Designing a nanobody against a Hirschia PH domain-containing protein

The target is a PH domain-containing protein from Hirschia: MPKADMELDRWLKGLTQIIGEVLWRDWDPMDINEDPTSIDVYDPLVPGILRLLLNDAEPSEVADHLWKLEEEDLKLSVSQADTVDAANMLVNETHIYMDEHPQPNTYK

The starting nanobody, numbered sequentially along its chain: QVQLVESGGGLVQAEGSLRLSCLVSGDLFVPAILGWYRQAPGKQREFVARIAILDITSYADSVRGRFTISKDNSKKTLYLQMGSLQPEDTAVYYCRLLLKGTYWGQGTQVTVSS

Modelled complex:
């Protein structure tokens, strides 16, 4: 791969890892994160959330997405306050990541 | 309030087949992550197979291609179809449910003779 594409891949993997950590540590609608063997449980949901965050979604848009995942895909009843808190954390952690690690300029 | 009861274990000759069942009581079956683990004498419990969120299945490398995990939501039953069994598959097999904690069954013994 070209060096610029490798740099972007590395950057995206870093953000992907942060999103996965927030989902497991701080969202955790299944209430399973006391079991360390569950650390990868929410990983299938990361790509959709990453897309929102890369498109600069507002916290309310992220919360709506999480709410749909909870109701439709996970079939769980979850407090809206908890969902809003998780959405805010995803946006905040993404902003911290982007401030510390500027997205590589790879449009060619 | 979740109880898991495994069944279907037993003695089988190498290259044989066995189907394990795990009956789950309560309302948590459909949204839960369900899996099978096993523990051979003197070894740590190890992952075998899992049905995760979005019904994504995963398998340990040692059983891929030989074992198939499945479930029946109407019967609240998780299955493990085990084929091409080898002596090293001998273990106590445990059903696991992951939702609002981790729940284990009591296990069912599978013994594969040469």
């Amino acid at each position: 791969m070209p060096k610029a594409d490798m740099e972007l891949d590395r950057w995206l993997k870093g953000l992907t890892q942060i999103i996965g950590e927030v989902l497991w540590r701080d969202w955790d609608p299944m209430d399973i994160n006391e079991d360390p063997t569950s650390i990868d449980v929410y990983d299938p949901l990361v790509p959709g959330i990453l897309r929102l965050l890369l498109n600069d979604a507002e916290p309310s848009e992220v919360a709506d997405h999480l709410w749909k995942l909870e109701e439709e895909d996970l079939k769980l009843s979850v407090s809206q306050a908890d969902t809003v808190d998780a959405a805010n954390m995803l946006v905040n952690e993404t902003h911290i990541y982007m401030d510390e690690h500027p997205q590589p300029n790879t449009y060619k | 309030q979740v109880q898991l009861v495994e069944s279907g274990g037993g003695l089988v000759q190498a290259e044989g087949s066995l189907r394990l069942s795990c009956l789950v009581s309560g309302d948590l079956f459909v949204p839960a992550i369900l899996g099978w683990y096993r523990q051979a004498p003197g070894k740590q419990r190890e992952f075998v197979a899992r049905i995760a969120i979005l019904d994504i299945t995963s398998y340990a490398d040692s059983v891929r291609g030989r074992f198939t995990i499945s479930k029946d939501n109407s019967k609240k039953t998780l299955y493990l179809q085990m084929g091409s069994l080898q002596p090293e598959d001998t273990a106590v097999y445990y059903c696991r449910l992951l939702l609002k904690g981790t729940y284990w069954g009591q296990g069912t013994q599978v013994t594969v003779s040469s």

All structures and all effects of sequence changes here are computed predictions, not measurements.

Trial 1. Binder Val30, in CDR1, rests against target Lys75, while Ile53, in CDR2, sits among target Val41, Pro44, Leu45 and Leu74. What do V30H and I53V do together?

Prediction: Computed binding goes down, so the starting design remains the reference, the best design so far. The variant cannot be placed reliably on the target. Valine may underfill the hydrophobic patch, or histidine may fit poorly beside Lys75.

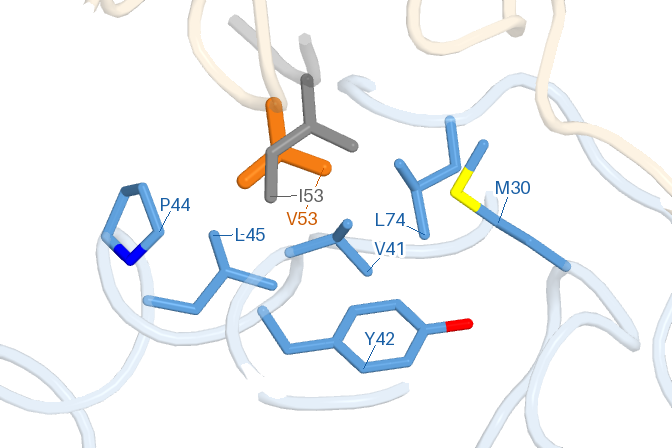
I53V near target Val41, Pro44, Leu45 and Leu74, with the old side chain gray, the new one orange and target residues blue. The close-ups each come from a single predicted structure, whose polar contacts are dashed; a bond that most other predictions lack is treated as absent in the text.

Trial 2. In the binder's CDR3, Leu99 touches target Met30 and Thr102 hydrogen-bonds to target Asp35. How does L99F with T102D fare?

Prediction: It scores below the reference, with no dependable docked arrangement. Aspartate would put a negative charge beside Asp35, a plausible cost, although the bulkier phenylalanine could also be responsible.

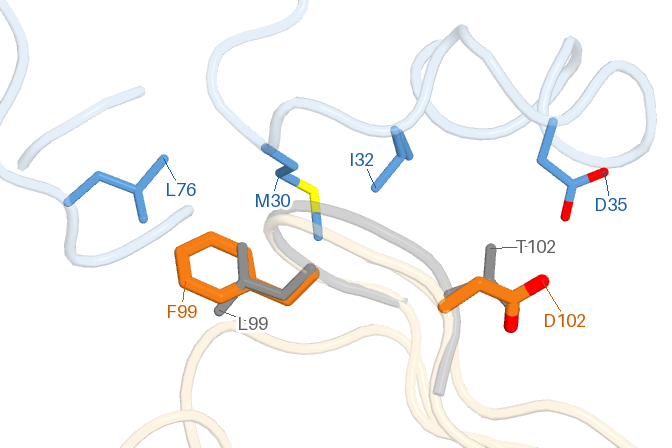
L99F and T102D with target Met30, Ile32, Asp35 and Leu76.

Trial 3. Binder Pro31, in CDR1, lies against Leu76 in a target loop. What follows from P31Q?

Prediction: Computed binding goes up, and this design becomes the reference. Gln31 keeps the Leu76 contact and also reaches target Lys75. A longer, more flexible side chain probably follows this loop better than proline's ring does.

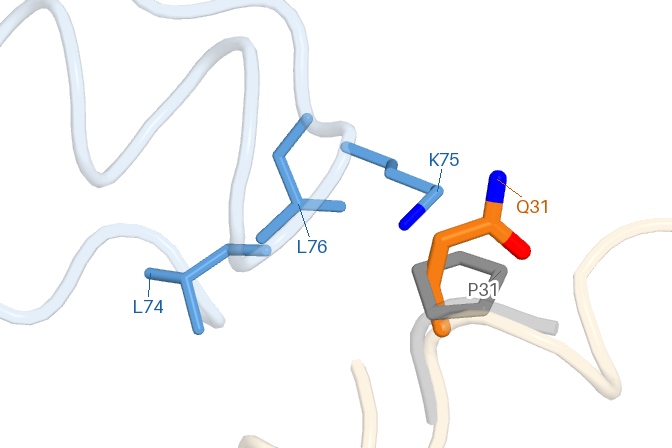
P31Q beside target Leu74, Lys75 and Leu76.

Trial 4. In the new reference, binder Leu54 in CDR2 contacts target Leu45 and Asp73, both in helices. What is the effect of L54T?

Prediction: The design scores far below the reference, and its position on the target becomes uncertain. Threonine is shorter, more polar and branched close to the backbone, so it may lack the shape needed to cover this surface.

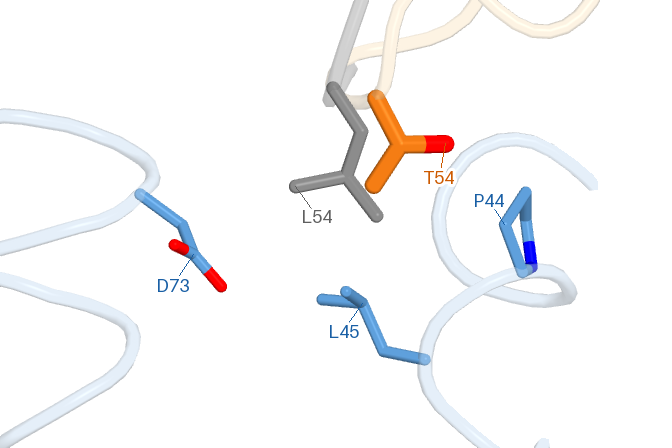
L54T near target Pro44, Leu45 and Asp73.

Trial 5. Binder Gln31 touches target Lys75 and Leu76. Binder Arg96, in CDR3, forms a salt bridge with target Asp35 and a hydrogen bond with Thr37. What happens with Q31I and R96L?

Prediction: Computed binding drops sharply. Ile31 retains only Lys75, and Leu96 makes no lasting contact, although binder Thr102 now leans on Asp35. Losing arginine's charge pairing is a likely cause, but the two substitutions are not tested apart.

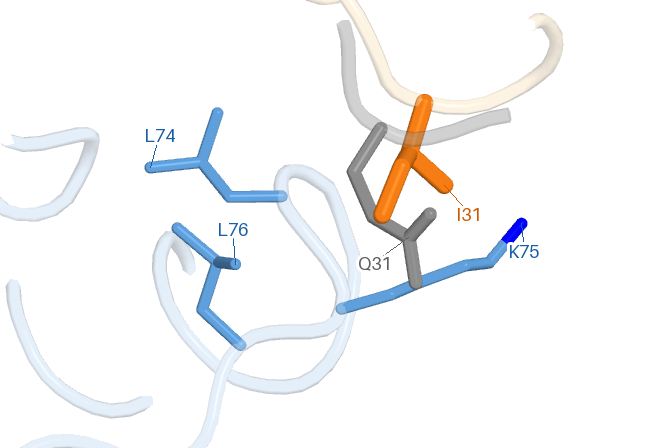
Q31I with target Leu74, Lys75 and Leu76.

Trial 6. Binder Leu98, in CDR3, meets Ile32 in a target loop. Where does L98A leave the design?

Prediction: Below the reference. Ala98 only grazes target Met30 and Ile32. Polar links also disappear, from binder Arg50, Arg96 and Thr102 to target Asp40, Thr37 and Asp35 respectively. Leucine's bulk may therefore help seat the surrounding interface.

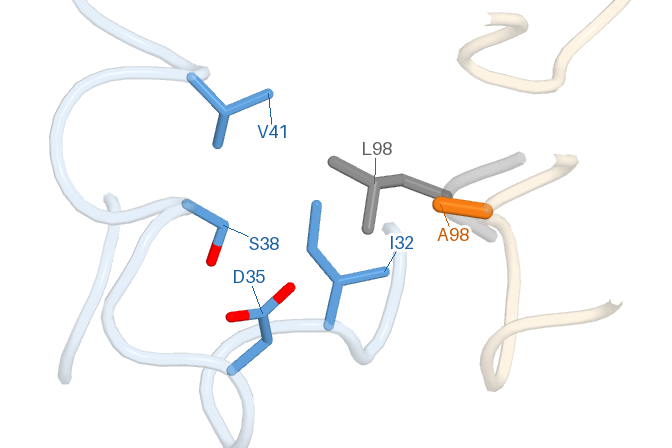
L98A near target Ile32, Asp35, Ser38 and Val41.

Trial 7. Binder Ile33, in CDR1, touches target Met30 and Val41, and Lys100, in CDR3, shares a backbone-to-backbone hydrogen bond with Met30. What comes of I33V plus K100R?

Prediction: The pair scores above the reference, and both substitutions are carried forward. Val33 keeps only Val41, Arg100 preserves the backbone bond, and binder Leu98 gains contact with target Ser38. These modest shifts do not clearly explain the gain or show which substitution supplies it.

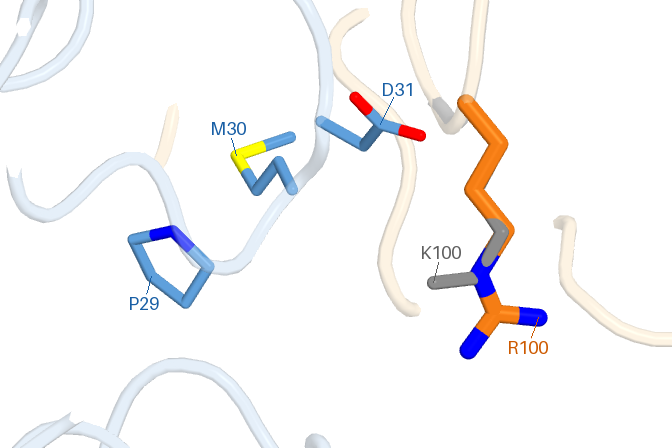
K100R beside target Pro29, Met30 and Asp31.

Trial 8. Binder Leu99 now lies against both Met30 and Leu76 of the target. How does computed binding respond to L99R?

Prediction: It goes down. Arg99 merely brushes target Met30, Ile32 and Leu76. Binder Gln31 loses a hydrogen bond to the target's Lys75 backbone, Ile53 trades target Pro44 for Met30, and Arg100 adds a backbone bond to target Asp31. A charged group probably suits the nonpolar neighbours of position 99 less well than leucine.

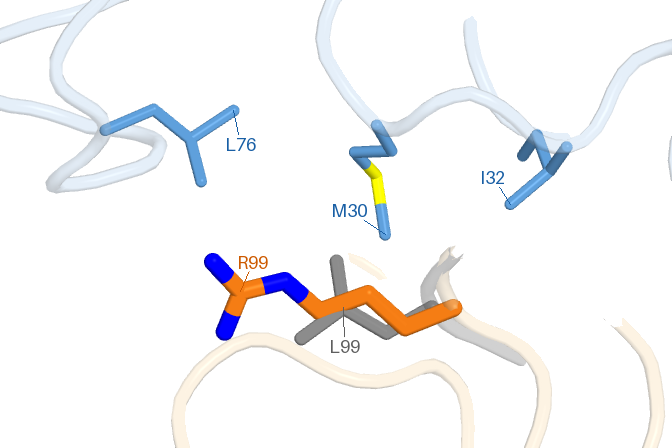
L99R among target Met30, Ile32 and Leu76.

Trial 9. Binder Leu54 touches target Asp73, while Arg100 bonds through its backbone to target Met30. What do L54F and R100Q bring?

Prediction: A large fall in computed binding. Phe54 contacts target Leu45 and Asp73, Gln100 keeps the backbone bond, and binder Arg96 regains a salt bridge with target Asp35. However, binder Gln31 loses target Leu76 and Ile53 loses target Val41. The ring may displace its neighbours, or the lost positive charge may matter.

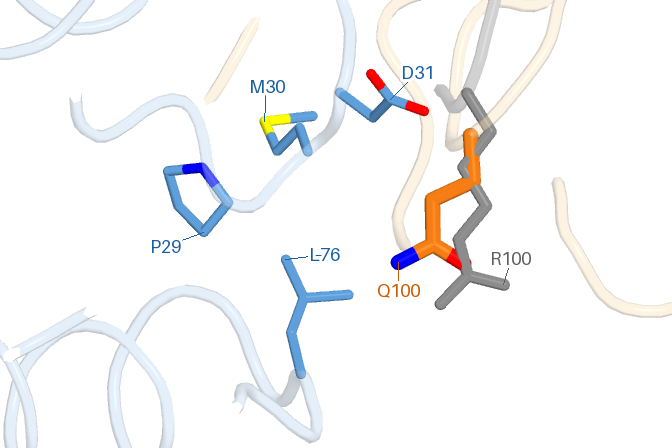
R100Q with target Pro29, Met30, Asp31 and Leu76.

Trial 10. Binder Leu98 rests on target Ser38, and Leu99 on target Met30 and Leu76. How does L98R with L99I compare?

Prediction: It scores far below the reference, and no trustworthy complex emerges. Arginine may be too long or too polar for its site, and isoleucine branches differently from leucine. Either could disturb the fit of CDR3.

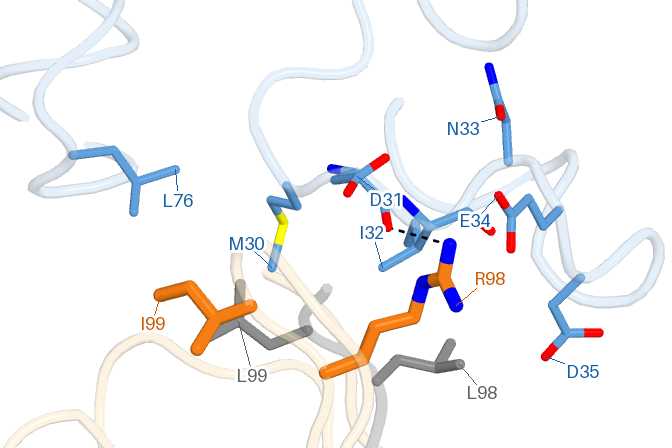
L98R and L99I near the target's Met30 to Asp35 stretch and Leu76.

Trial 11. Binder Leu54 contacts target Asp73, and Arg96 hydrogen-bonds to target Thr37. What results from L54I and R96P?

Prediction: Computed binding goes down steeply, leaving the new contacts too uncertain to describe. Proline removes arginine's hydrogen-bonding groups and could distort the base of CDR3, though the altered branching at position 54 may contribute.

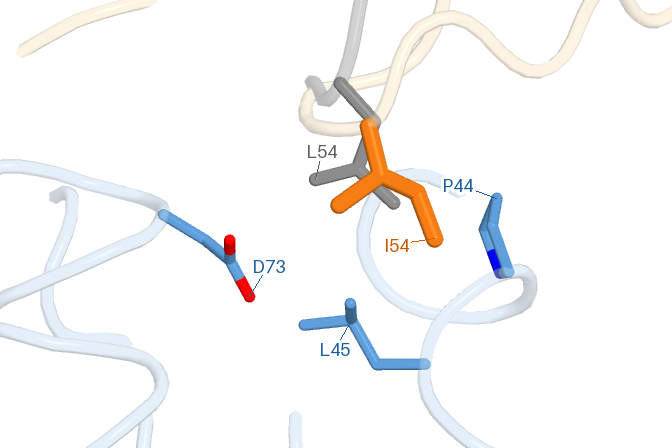
L54I beside target Pro44, Leu45 and Asp73.

Trial 12. Binder Ser58, in CDR2, has no consistent contact with the target. What does S58K do?

Prediction: Computed binding rises, and Lys58 joins the reference. It forms a salt bridge with target Asp40, which binder Arg50 also engages. Binder Ile53 adds target Met30, and Arg96 recovers its bridge to target Asp35. Lysine apparently supplies the reach and charge that serine lacks.

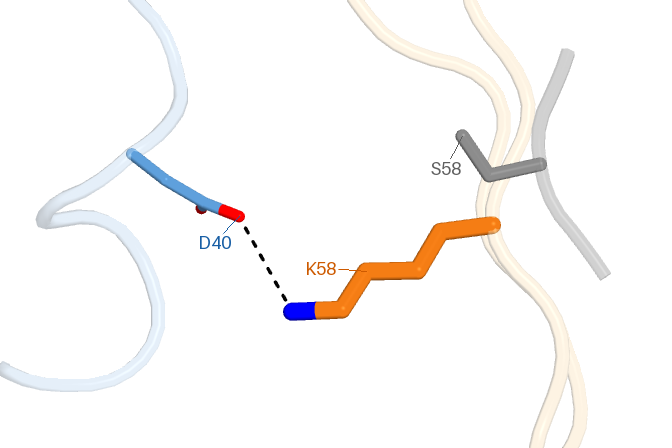
S58K with target Asp40.

Trial 13. Binder Ile53 is now surrounded by target Met30, Val41, Tyr42, Leu45 and Leu74. What is the outcome of I53D?

Prediction: The variant lands far below the reference. Asp53 gives up that cluster and only skims target Asp73. Binder Leu54 shifts from Asp73 to target Pro44, and Arg96 loses its bond to target Thr37, whose backbone now bonds to binder Arg50. The cost of burying a charge among hydrophobic side chains is the likely reason.

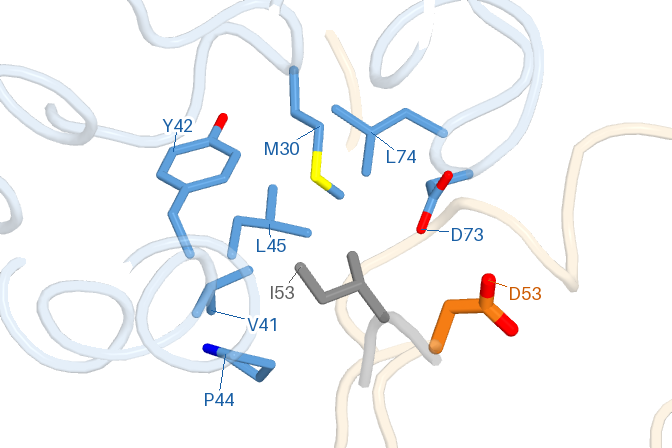
I53D with target Met30, Val41, Tyr42, Leu45, Asp73 and Leu74.

Trial 14. Binder Lys58 pairs with target Asp40, and Arg100 makes its backbone bond to target Met30. How do K58Y and R100D affect the design?

Prediction: Computed binding falls a long way. Tyr58 forfeits the salt bridge and scarcely reaches target Pro44. Asp100 keeps the backbone bond but sits close to the like charge of target Asp31. Binder Val33 also swaps target Val41 for Met30, and Leu98 leaves target Asp35. Both substitutions plausibly worsen the charge match with this acidic surface.

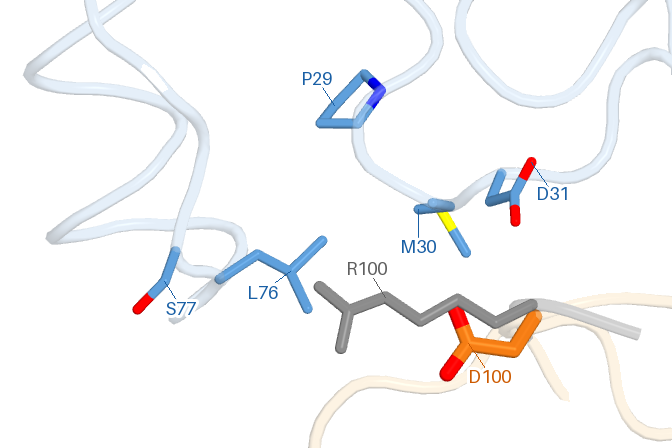
R100D near target Pro29, Met30 and Asp31.

Trial 15. Binder Arg50, in CDR2, forms a salt bridge with target Asp40, while the Arg100 backbone holds target Met30. What about R50Y together with R100L?

Prediction: This design scores far below the reference. Tyr50 hydrogen-bonds to Asp40 and Leu100 retains the backbone bond. Binder Gly101 gains a backbone bond to target Asp31, but Gln31 loses its packing against target Lys75 and Leu76, and Leu98 against target Asp35. Neutral hydrogen bonds seem unable to make up for the positive charges removed.

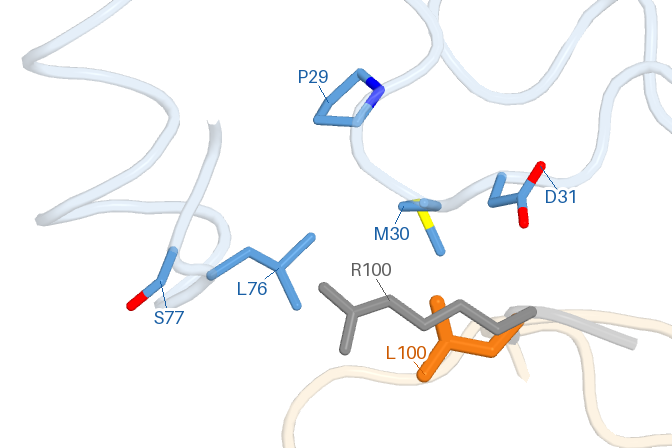
R100L with target Pro29, Met30, Asp31, Leu76 and Ser77.

Trial 16. Binder Leu98 lies against target Ile32 and Asp35 in the current reference. What changes with L98D?

Prediction: Computed binding goes down. Asp98 makes only glancing contact with target Met30 and Ile32, and binder Arg96 loses its bond to target Thr37. Binder Val33 and Arg100 settle against Met30, and Arg100 bonds to the target's Pro29 backbone, without making up the difference. As with alanine, lost nonpolar bulk may be the cause.

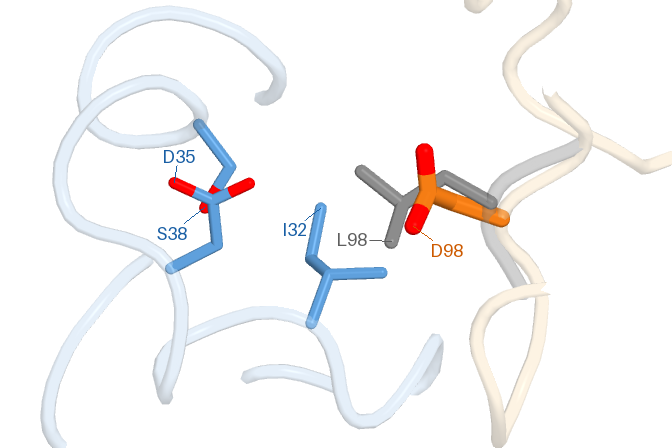
L98D beside target Ile32, Asp35 and Ser38.

Trial 17. Binder Ala32, in CDR1, has only faint contact with target Met30. How does A32F turn out?

Prediction: It scores far below the reference, with no reliable placement on the target. There may be no room for a ring here, either against the target or within the nanobody's own loop.

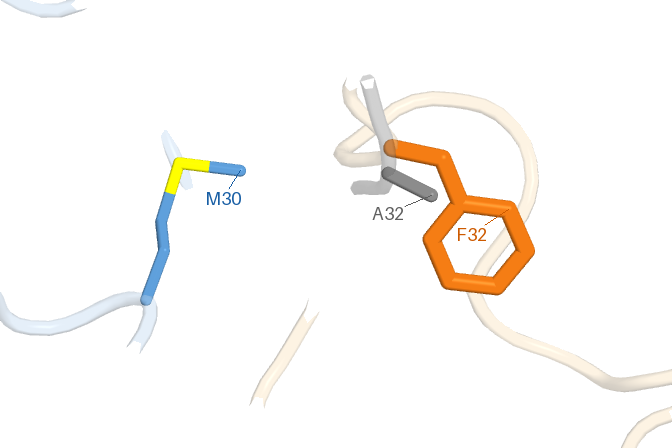
A32F near target Met30.

Trial 18. Binder Arg50 shares target Asp40 with Lys58 as a salt-bridge partner. What does R50F do on its own?

Prediction: Computed binding declines sharply. Phe50 hardly meets Asp40, and binder Leu98 loses target Asp35, although Val33 gains target Met30 and Gly101 bonds to the target's Asp31 backbone. This single substitution suggests that arginine's charge pairing matters even with Lys58 present.

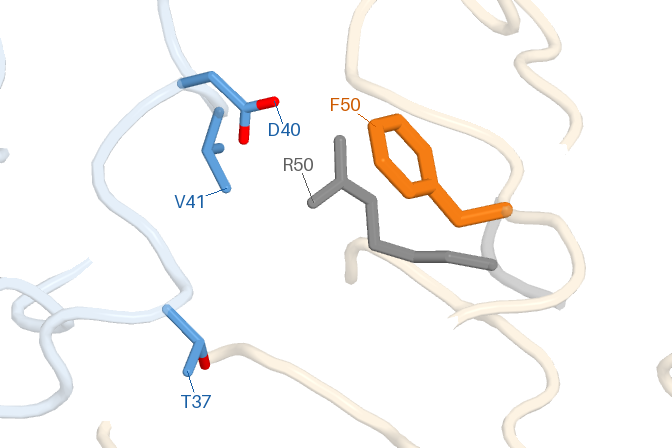
R50F with target Thr37, Asp40 and Val41.

Trial 19. Binder Leu99 spans target Met30 and Leu76. Where does L99Q place the design?

Prediction: Far below the reference. Gln99 still touches Met30 but loses Leu76. As with arginine, a polar side chain seems a poor link between these nonpolar residues, though the contacts do not explain why this drop is larger.

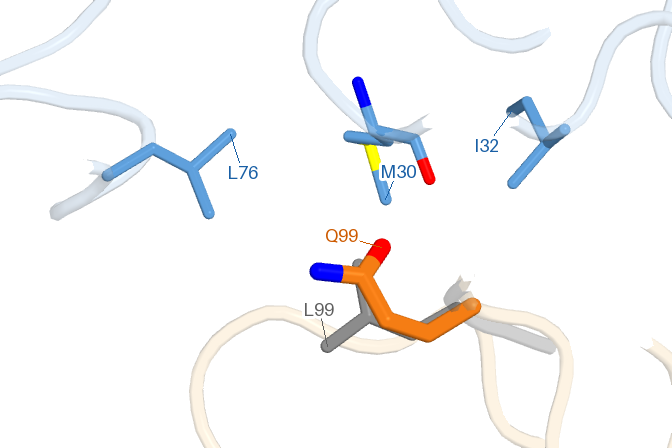
L99Q among target Met30, Ile32 and Leu76.

The best design overall comes from trial 12. It carries P31Q, I33V, S58K and K100R, scores far above the starting nanobody and has a confidently predicted interface.

Its sequence is: QVQLVESGGGLVQAEGSLRLSCLVSGDLFVQAVLGWYRQAPGKQREFVARIAILDITKYADSVRGRFTISKDNSKKTLYLQMGSLQPEDTAVYYCRLLLRGTYWGQGTQVTVSS

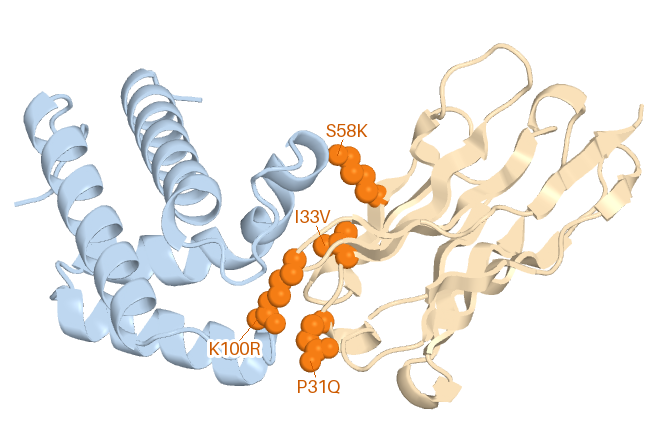
The whole final complex, with the target pale blue, the binder pale orange and side chains that differ from the start as orange spheres.

Against this target, the predictions favor hydrophobic packing combined with positive charge. Binder Ile53 fills the patch formed by target Met30, Val41, Tyr42, Leu45 and Leu74. Around it, binder Val33, Leu54 and Ile56 cover target Val41, Asp73 and Pro44 respectively. In CDR3, leucine is preferred at position 98, against target Ile32 and Asp35, and at 99, against target Met30 and Leu76.

The target's acidic residues are best met by long, basic side chains: binder Arg50 and Lys58 for Asp40, and binder Arg96 for Asp35, with a further bond to target Thr37. Binder position 100 bonds through its backbone, and arginine is favored there, though it is only ever tested alongside other substitutions. Glutamine at binder position 31 suits the target's Lys75 and Leu76, providing both packing and a hydrogen bond to the Lys75 backbone.

The predictions disfavor removing the binder's positive charges, placing acidic residues near the target's aspartates, putting small or polar side chains at binder positions 53, 54, 98 and 99, and replacing binder Ala32 with a bulky ring.